# Fitting a minibinder to a RelE/ParE family toxin

How can a small helical protein cover an oily patch without stranding the polar groups around it? Burying hydrophobic side chains is favorable, but charges and backbone groups that lose their water need new partners. This site, on a type II toxin-antitoxin system RelE/ParE family toxin from Pseudomonadota, poses that problem by mixing leucine, methionine and phenylalanine with acidic residues.

Target sequence: MALELRVTRRATNEIDRVAAWWALHRRAAPGAVRLDLQAALALLVEQPGMGEEVREASSPGVRRFHLDRIRYWVYYRVRGNKLEVVSIWHSSRSGGPAV

Starting 94-residue minibinder: MPTLEEVEEALADLDEAFRKHAEGEATKEDLIEVAKRAARVVAEKEGGLEEMKEELEKIRARGGKDISAINLALLKMHEFKLKLRAMRRELEEQ

Predicted complex (target, then binder):
């Protein structure tokens, strides 16, 4: 059974901003952010353990999954029967989002 | 069109590979191999086996960190799993 997908307001805003930037500046693949995120979330709602644990997270159970084409990590956690997307983070940035 | 048995075998192979990866027991090569086996079954309905194999080989041969190749393989495995489940439903309606 797949977990119920939940995207926080923070993650929604971040995804919208990044998707808009990508569509403008990476015109060969303007929908890549949403497409690649959709593929990852389809996997993760059934296989939440495929991402790596985030050691420095303030909350327990936060994991991240790398999206190679767009060069973003998706940060997520399992809460009950939900997979909650909490942030996305560019691979070139040091550290990670406040989670 | 594959047989129901072929589809169920491919699904079991994929699920075992996901489990092994979660336990730290699967290599990049293990994931690519199972994805190729699943691709052969998917291609019995969809065609395009040579394109699928070529894509999987590009993932395997990818430079840089293995984590990128591993994640791409996991995504491909899940894509095939969704297709195989749809095929299983179709075959069960016959």
């Amino acid at each position: 059974m797949a977990l119920e997908l939940r995207v926080t307001r923070r993650a929604t805003n971040e995804i919208d901003r990044v998707a808009a930037w990508w569509a403008l500046h990476r015109r060969a693949a303007p929908g890549a952010v949403r497409l690649d995120l959709q593929a990852a979330l389809a996997l993760l709602v059934e296989q939440p353990g495929m991402g790596e644990e985030v050691r420095e997270a303030s909350s327990p159970g936060v994991r991240r999954f790398h999206l190679d084409r767009i060069r973003y990590w998706v940060y997520y956690r399992v809460r009950g029967n939900k997979l909650e997307v909490v942030s996305i983070w560019h691979s070139s940035r040091s550290g990670g989002p406040a989670v | 069109m594959p047989t129901l048995e072929e589809v169920e075998e491919a699904l079991a192979d994929l699920d075992e590979a996901f489990r092994k990866h979660a336990e730290g027991e699967a290599t990049k090569e293990d994931l690519i191999e199972v994805a190729k086996r699943a691709a052969r079954v998917v291609a019995e309905k969809e065609g395009g086996l040579e394109e699928m194999k070529e894509e999987l080989e590009k993932i395997r041969a990818r430079g840089g960190k293995d984590i990128s190749a591993i994640n791409l393989a996991l995504l491909k495995m899940h894509e095939f799993k969704l297709k195989l489940r749809a095929m299983r439903r179709e075959l069960e309606e016959q």

All structures and binding outcomes here are computed, not measured. Each candidate makes replacements in the binder, starting from the best design so far, and they carry forward only if it outranks that design.

## Candidate 1

How does predicted affinity change with Ser68 to Asn and Leu74 to Met?

It falls sharply. In the binder's fourth helix, Ser68 hydrogen-bonds to target Asp68 and Leu74 rests against target Met50. The candidate has no reliable placement on the target, and either replacement could be responsible.

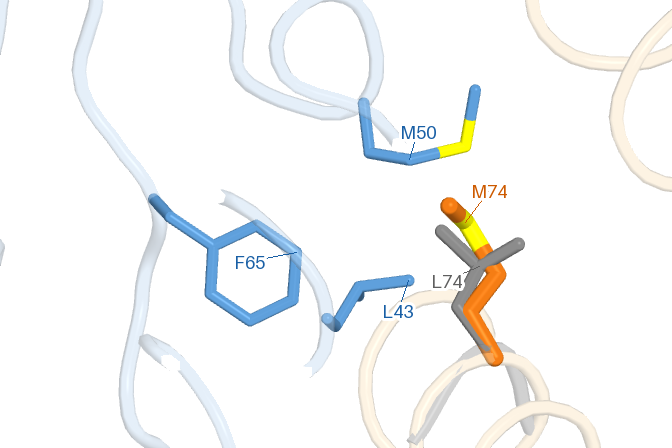
Leu74 to Met on the earlier pose, with the old side chain gray, the new one orange, and target Leu43, Met50 and Phe65 blue. The close-ups each come from a single predicted structure, whose polar contacts are dashed; the text goes by what most predictions agree on, which may be fewer bonds.

## Candidate 2

Could Phe18 to Tyr, Glu54 to Arg, Ser68 to Gly and Lys81 to Leu cost the binder some grip?

No, the predicted grip stays about as before, and none is kept. In the first helix, tyrosine preserves the aromatic packing on target Leu43, Gln47 and Met50. Position 54 has no lasting contact either way. Gly68 gives up the hydrogen bond to target Asp68 and Leu81 the salt bridge to target Glu46, so both links seem dispensable, unless other replacements compensate.

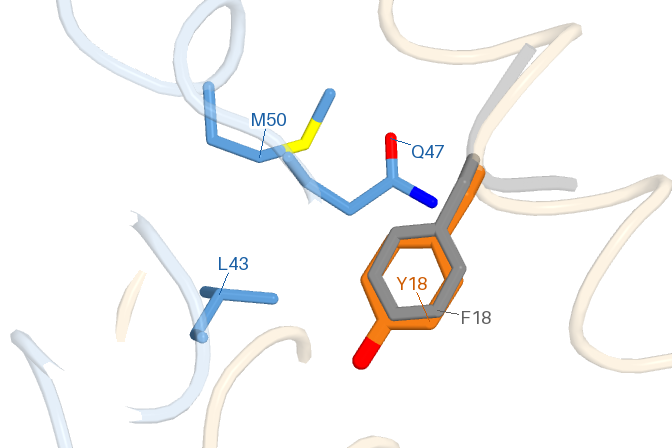
Phe18 to Tyr beside target Leu43, Gln47 and Met50.

## Candidate 3

If you try Ile67 to Val, what outcome would you anticipate?

Essentially no change in predicted binding, so Ile67 stays. Neither side chain steadily engages the target from this fourth-helix position, which may be why losing one carbon matters little.

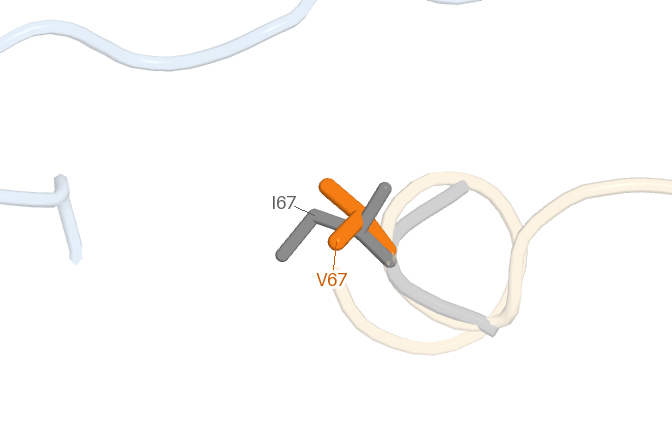
Ile67 to Val, with no target residue close enough to draw.

## Candidate 4

Is binding enhanced by Phe18 to Met with Arg85 to Ala?

No, predicted binding is greatly diminished. The pair removes the ring lying against target Leu43, Gln47 and Met50 and the fourth-helix charge that pairs with target Glu46. No convincing complex emerges, and the two losses cannot be separated.

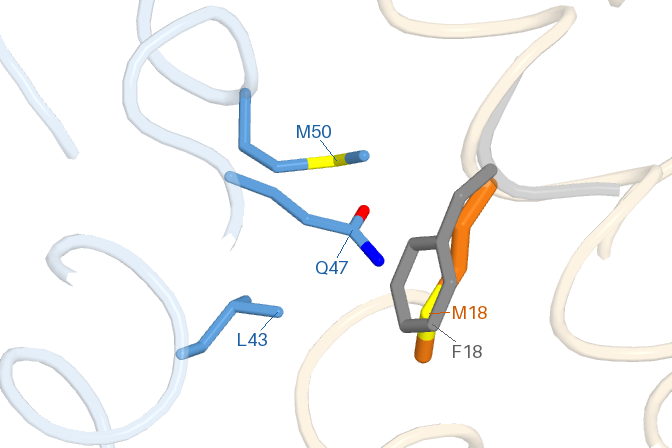
Phe18 to Met beside target Leu43, Gln47 and Met50.

## Candidate 5

Is Asn71 to Ala an upgrade or a downgrade?

A large predicted downgrade. From the fourth helix, Asn71 leans on target Phe65 and hydrogen-bonds to the backbone of target His66. Alanine's methyl group cannot make that bond and offers less surface, which plausibly explains why the binder's placement becomes uncertain.

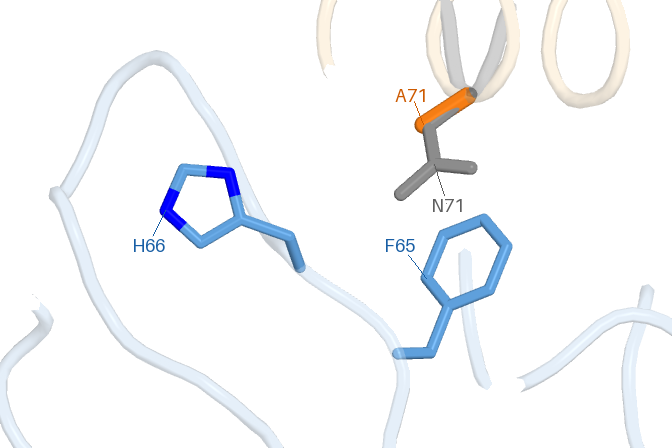
Asn71 to Ala on the earlier pose, beside target Phe65 and His66.

## Candidate 6

What does Asn71 to Ile do to predicted affinity?

It falls steeply, again without a dependable docking arrangement. Isoleucine offers hydrophobic bulk for target Phe65 but no polar group for the His66 backbone. Bulk apparently cannot substitute for asparagine's amide and shape.

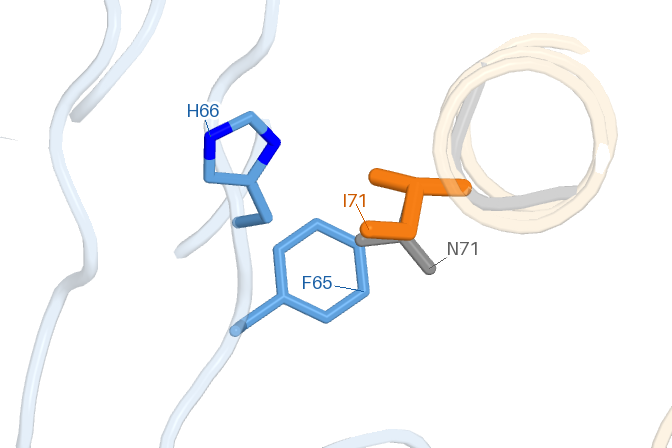
Asn71 to Ile on the earlier pose, beside target Phe65 and His66.

## Candidate 7

Could Leu74 to Val cost the binder some grip?

Yes, the modelled grip loosens greatly. Valine still touches target Met50, as leucine does, but the binder shifts. The shorter, beta-branched side chain may keep that contact only at the expense of the surrounding fit.

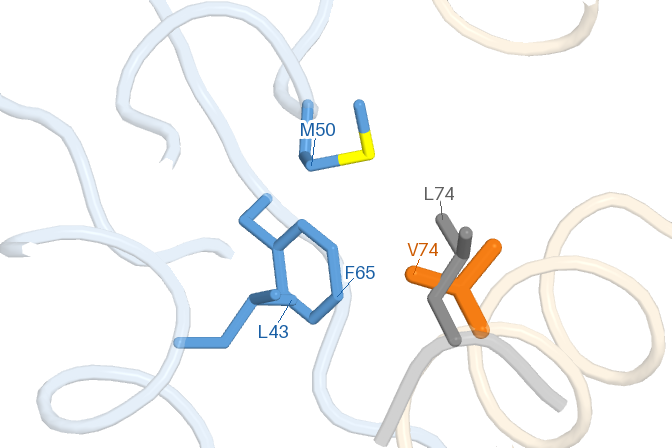
Leu74 to Val beside target Leu43, Met50 and Phe65.

## Candidate 8

What would you anticipate from Leu74 to Trp?

A steep predicted decline. Leucine's contact with target Met50 gives way to an unresolved binding mode, perhaps because the indole is too large. With valine also faring badly, this position seems to select for shape as well as hydrophobicity.

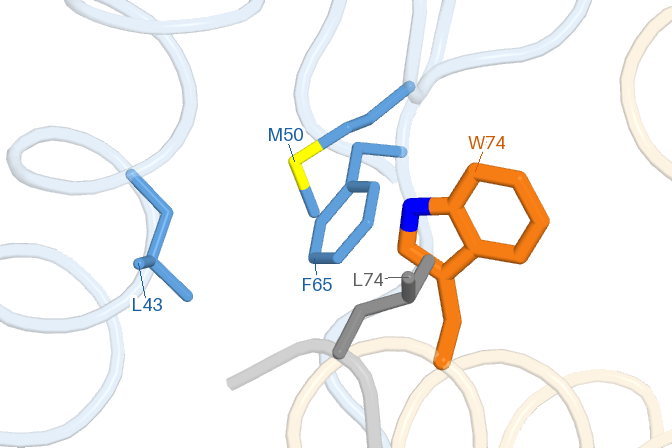
Leu74 to Trp beside target Leu43, Met50 and Phe65.

## Candidate 9

Do Leu75 to Phe and His78 to Asn enhance binding?

No, predicted binding is much diminished. In the fourth helix, Phe75 keeps leucine's contacts with target Ala40, Leu43 and Phe65 and adds Ala39. Asn78 retains histidine's hydrogen bond to the target Ala42 backbone and its contact with Leu43, but stops packing against Ala42 and Glu46.

Elsewhere, binder Leu82 reaches target Glu46, while binder Arg62 and Lys81 lose their salt bridges to target Asp68 and Glu46, respectively. The size changes may reseat the helix unfavorably, though neither is tested alone.

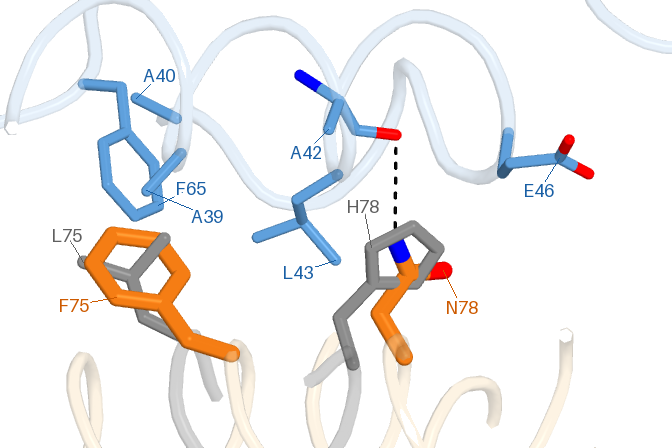
Leu75 to Phe and His78 to Asn among target Ala39, Ala40, Ala42, Leu43, Glu46 and Phe65.

## Candidate 10

Is Asn71 to Tyr an upgrade or a downgrade?

A severe computed downgrade, with no trustworthy pose. Tyrosine can hydrogen-bond, but its hydroxyl probably lies too far out to replace asparagine's link to the target His66 backbone, and its ring may crowd target Phe65.

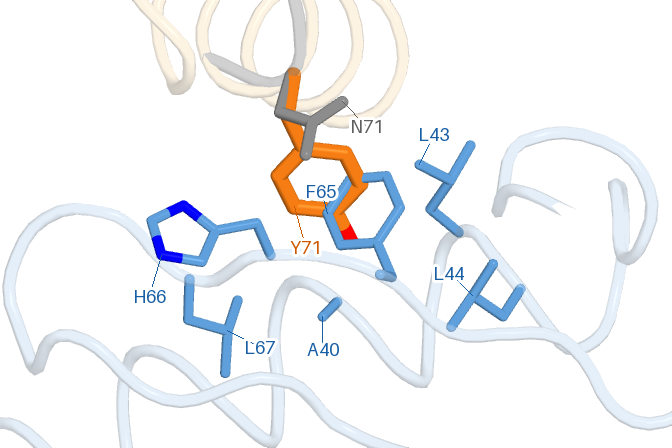
Asn71 to Tyr on the earlier pose, near target Leu43, Phe65, His66 and Leu67.

## Candidate 11

How does predicted affinity respond to Arg62 to Lys with Arg85 to His?

It drops heavily. The binder's loop residue Arg62 pairs with target Asp68, and its Arg85 with target Glu46. Lysine keeps the charge with less reach, while histidine is shorter still and mostly neutral. Either could account for the candidate's uncertain placement.

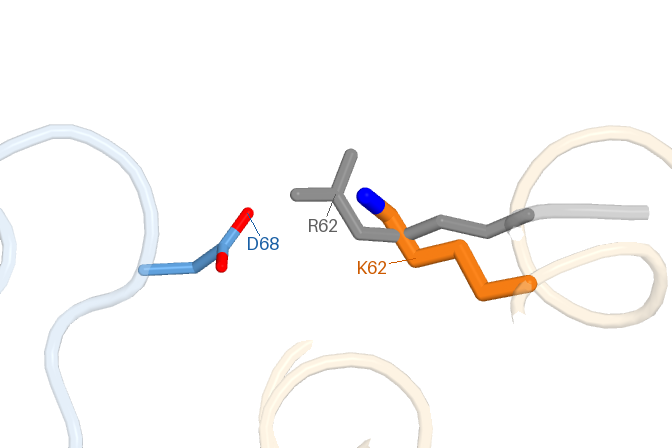
Arg62 to Lys beside target Asp68.

## Candidate 12

Could Phe18 to Gln with Asn71 to Tyr cost some grip?

Yes, the predicted grip loosens drastically. The binder adopts a different pose, and both positions leave their former partners. Gln18 touches target Leu35 and hydrogen-bonds to Gln38, while Tyr71 meets target Leu5, Leu37, Gln38 and Leu41. New contacts need not mean a better design, and Tyr71 alone already causes a large setback.

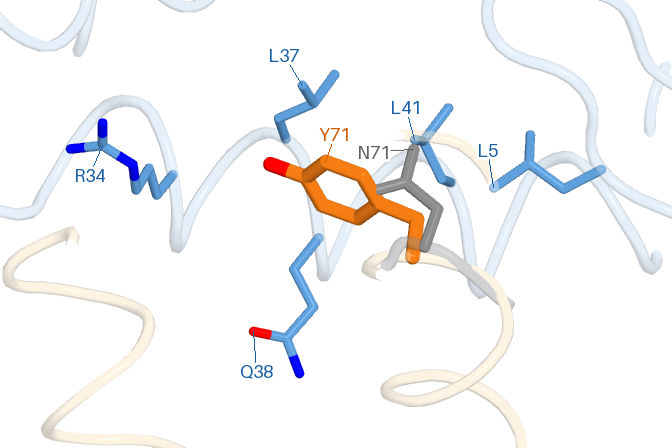
Asn71 to Tyr with the old binder laid onto the new pose, near target Leu5, Leu37, Gln38 and Leu41.

## Candidate 13

If you try Glu44 to Leu, what would you expect?

An improvement in predicted binding, making this the best design so far. Neither residue steadily contacts the target from the second helix, so contacts do not explain the gain. Leucine might help stabilize the binder's own fold.

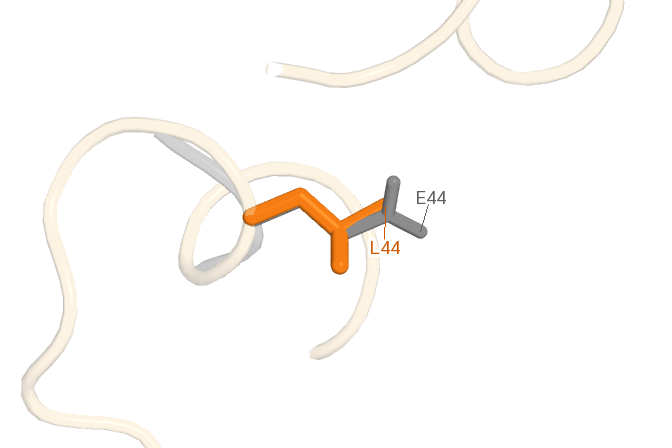
Glu44 to Leu, with no target residue close enough to draw.

## Candidate 14

Is binding enhanced by His78 to Asp?

No, modelled binding is sharply diminished, and no clear docking emerges. Histidine hydrogen-bonds to the target Ala42 backbone and nestles against Ala42, Leu43 and Glu46. Aspartate removes the ring and would bring negative charge near target Glu46, a likely source of repulsion.

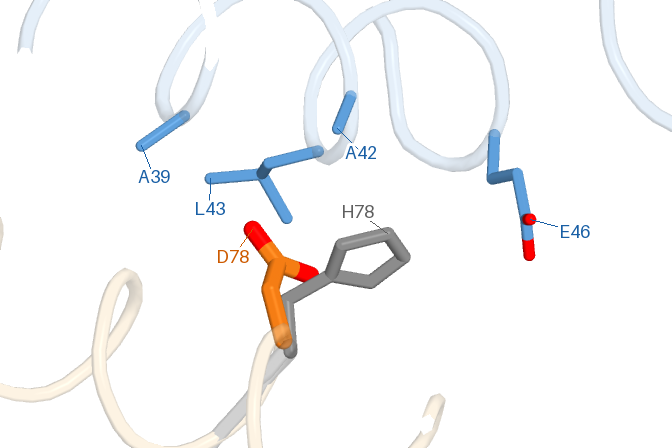
His78 to Asp on the earlier pose, beside target Ala39, Ala42, Leu43 and Glu46.

## Candidate 15

Is Asn71 to Ser with Arg85 to Ile an upgrade or a downgrade?

A major predicted downgrade. Serine preserves the contact with target Phe65 and the bond to the His66 backbone, and also packs against His66. Binder His21 gains a hydrogen bond to the target Met50 backbone, and binder Ile67 meets target Trp73. Ile85, however, loses the salt bridge to target Glu46. That loss is a plausible cause, but serine may contribute.

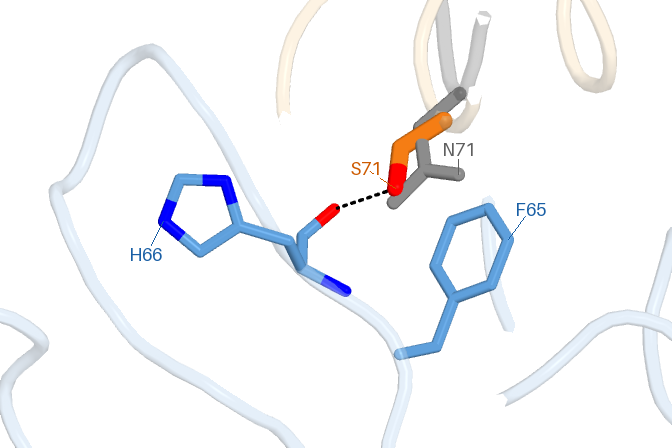
Asn71 to Ser beside target Phe65 and His66.

## Candidate 16

How does predicted affinity change with Leu11 to Ile, Glu25 to Lys, Ser68 to Gly and Met87 to Arg?

It rises, and all four join Leu44 in the best design so far. Positions 11 (first helix), 25 (a loop) and 87 (fourth helix) lack persistent target contacts before and after. Gly68 surrenders serine's hydrogen bond and only grazes target His66 and Asp68. The contacts leave the gain unexplained, and no single replacement can take credit.

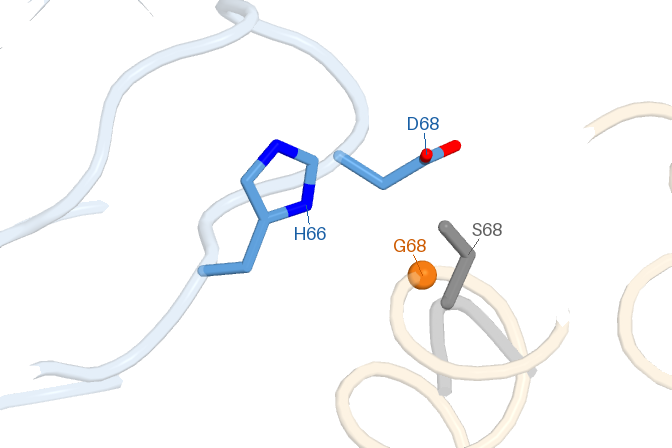
Binder Ser68 to Gly beside target His66 and Asp68.

## Candidate 17

Could His21 to Phe cost the binder some grip?

Yes, the computed grip loosens greatly. Both rings lie against target Met50 from the first helix. Binder Lys81 regains a salt bridge to target Glu46 that the best design so far lacks, but binder Arg62 loses its bridge to target Asp68. The larger, nonpolar ring may alter how the binder sits.

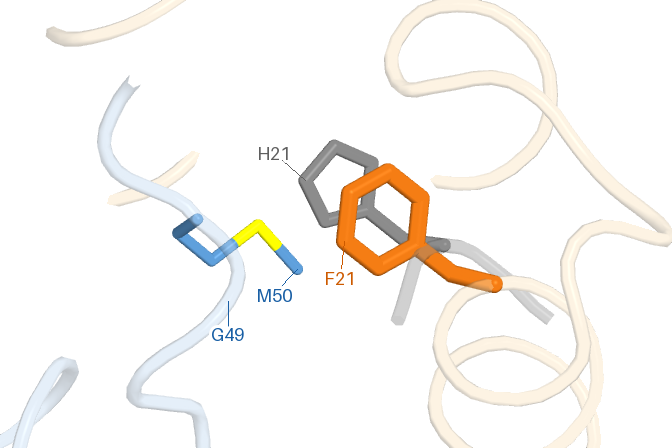
His21 to Phe with the old binder laid onto the new pose, beside target Gly49 and Met50.

## Candidate 18

What would you anticipate from Asp15 to Asn, Arg62 to Met, Leu75 to Thr and Arg85 to His?

A large predicted decline, with no credible bound arrangement. Asp15, in the first helix, only brushes target Gln47. Likelier causes are removing both salt-bridging arginines and putting small, polar threonine where leucine covers target Ala40, Leu43 and Phe65, though their shares are unknown.

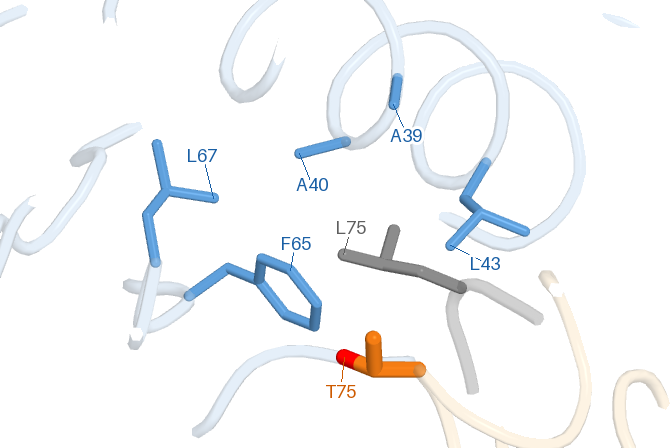
Leu75 to Thr among target Ala39, Ala40, Leu43, Phe65 and Leu67.

## Candidate 19

Do Glu6 to Gln and Gly64 to Pro enhance binding?

Yes, predicted binding is enhanced, and both are kept. Neither position holds a target contact before or after. Binder Ile67 now rests on target His66, while binder Asp66 approaches the like-charged target Asp68, normally a drawback. Proline may stiffen the loop before the fourth helix, but its effect cannot be separated from that of Gln6 in the first helix.

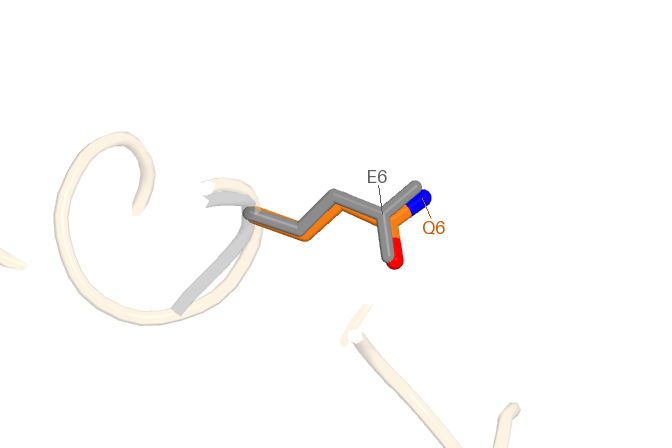
Glu6 to Gln, with no target residue close enough to draw.

## What this target wants

Candidate 19 is the best overall, with predicted binding far better than at the start. It carries Glu6 to Gln, Leu11 to Ile, Glu25 to Lys, Glu44 to Leu, Gly64 to Pro, Ser68 to Gly and Met87 to Arg.

Final sequence: MPTLEQVEEAIADLDEAFRKHAEGKATKEDLIEVAKRAARVVALKEGGLEEMKEELEKIRARGPKDIGAINLALLKMHEFKLKLRARRRELEEQ

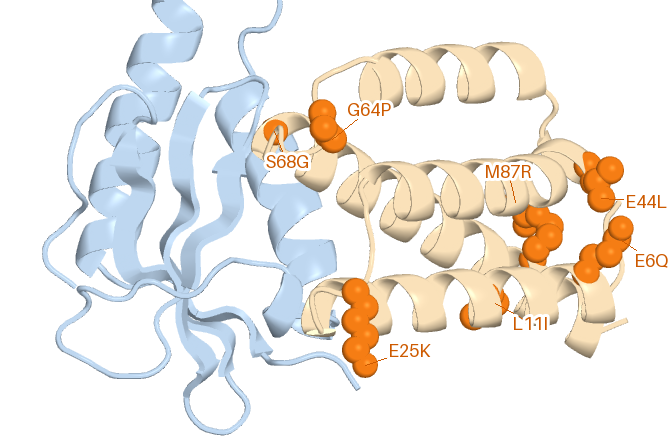
The final complex, with the target pale blue, the binder pale orange and side chains that differ from the start as orange spheres.

The predictions favor a closely fitted hydrophobic center: binder Leu74 on target Met50, Leu75 on target Ala40, Leu43 and Phe65, an aromatic ring at 18 over target Leu43, Gln47 and Met50, and His21 beside target Met50. Around it, they favor Asn71 and His78 for hydrogen bonds to the target backbone, and arginines at 62 and 85 for target Asp68 and Glu46. Single replacements support the choices at 21, 71, 74 and 78, while the others rest on combined changes.

The predictions disfavor nonpolar or bulky residues at binder position 71, valine or tryptophan at 74, an acid at 78 and phenylalanine at 21. Ser68 and Lys81 appear more negotiable. Every predicted gain leaves the central contacts intact and places its new residues where they have little or no direct contact with the target.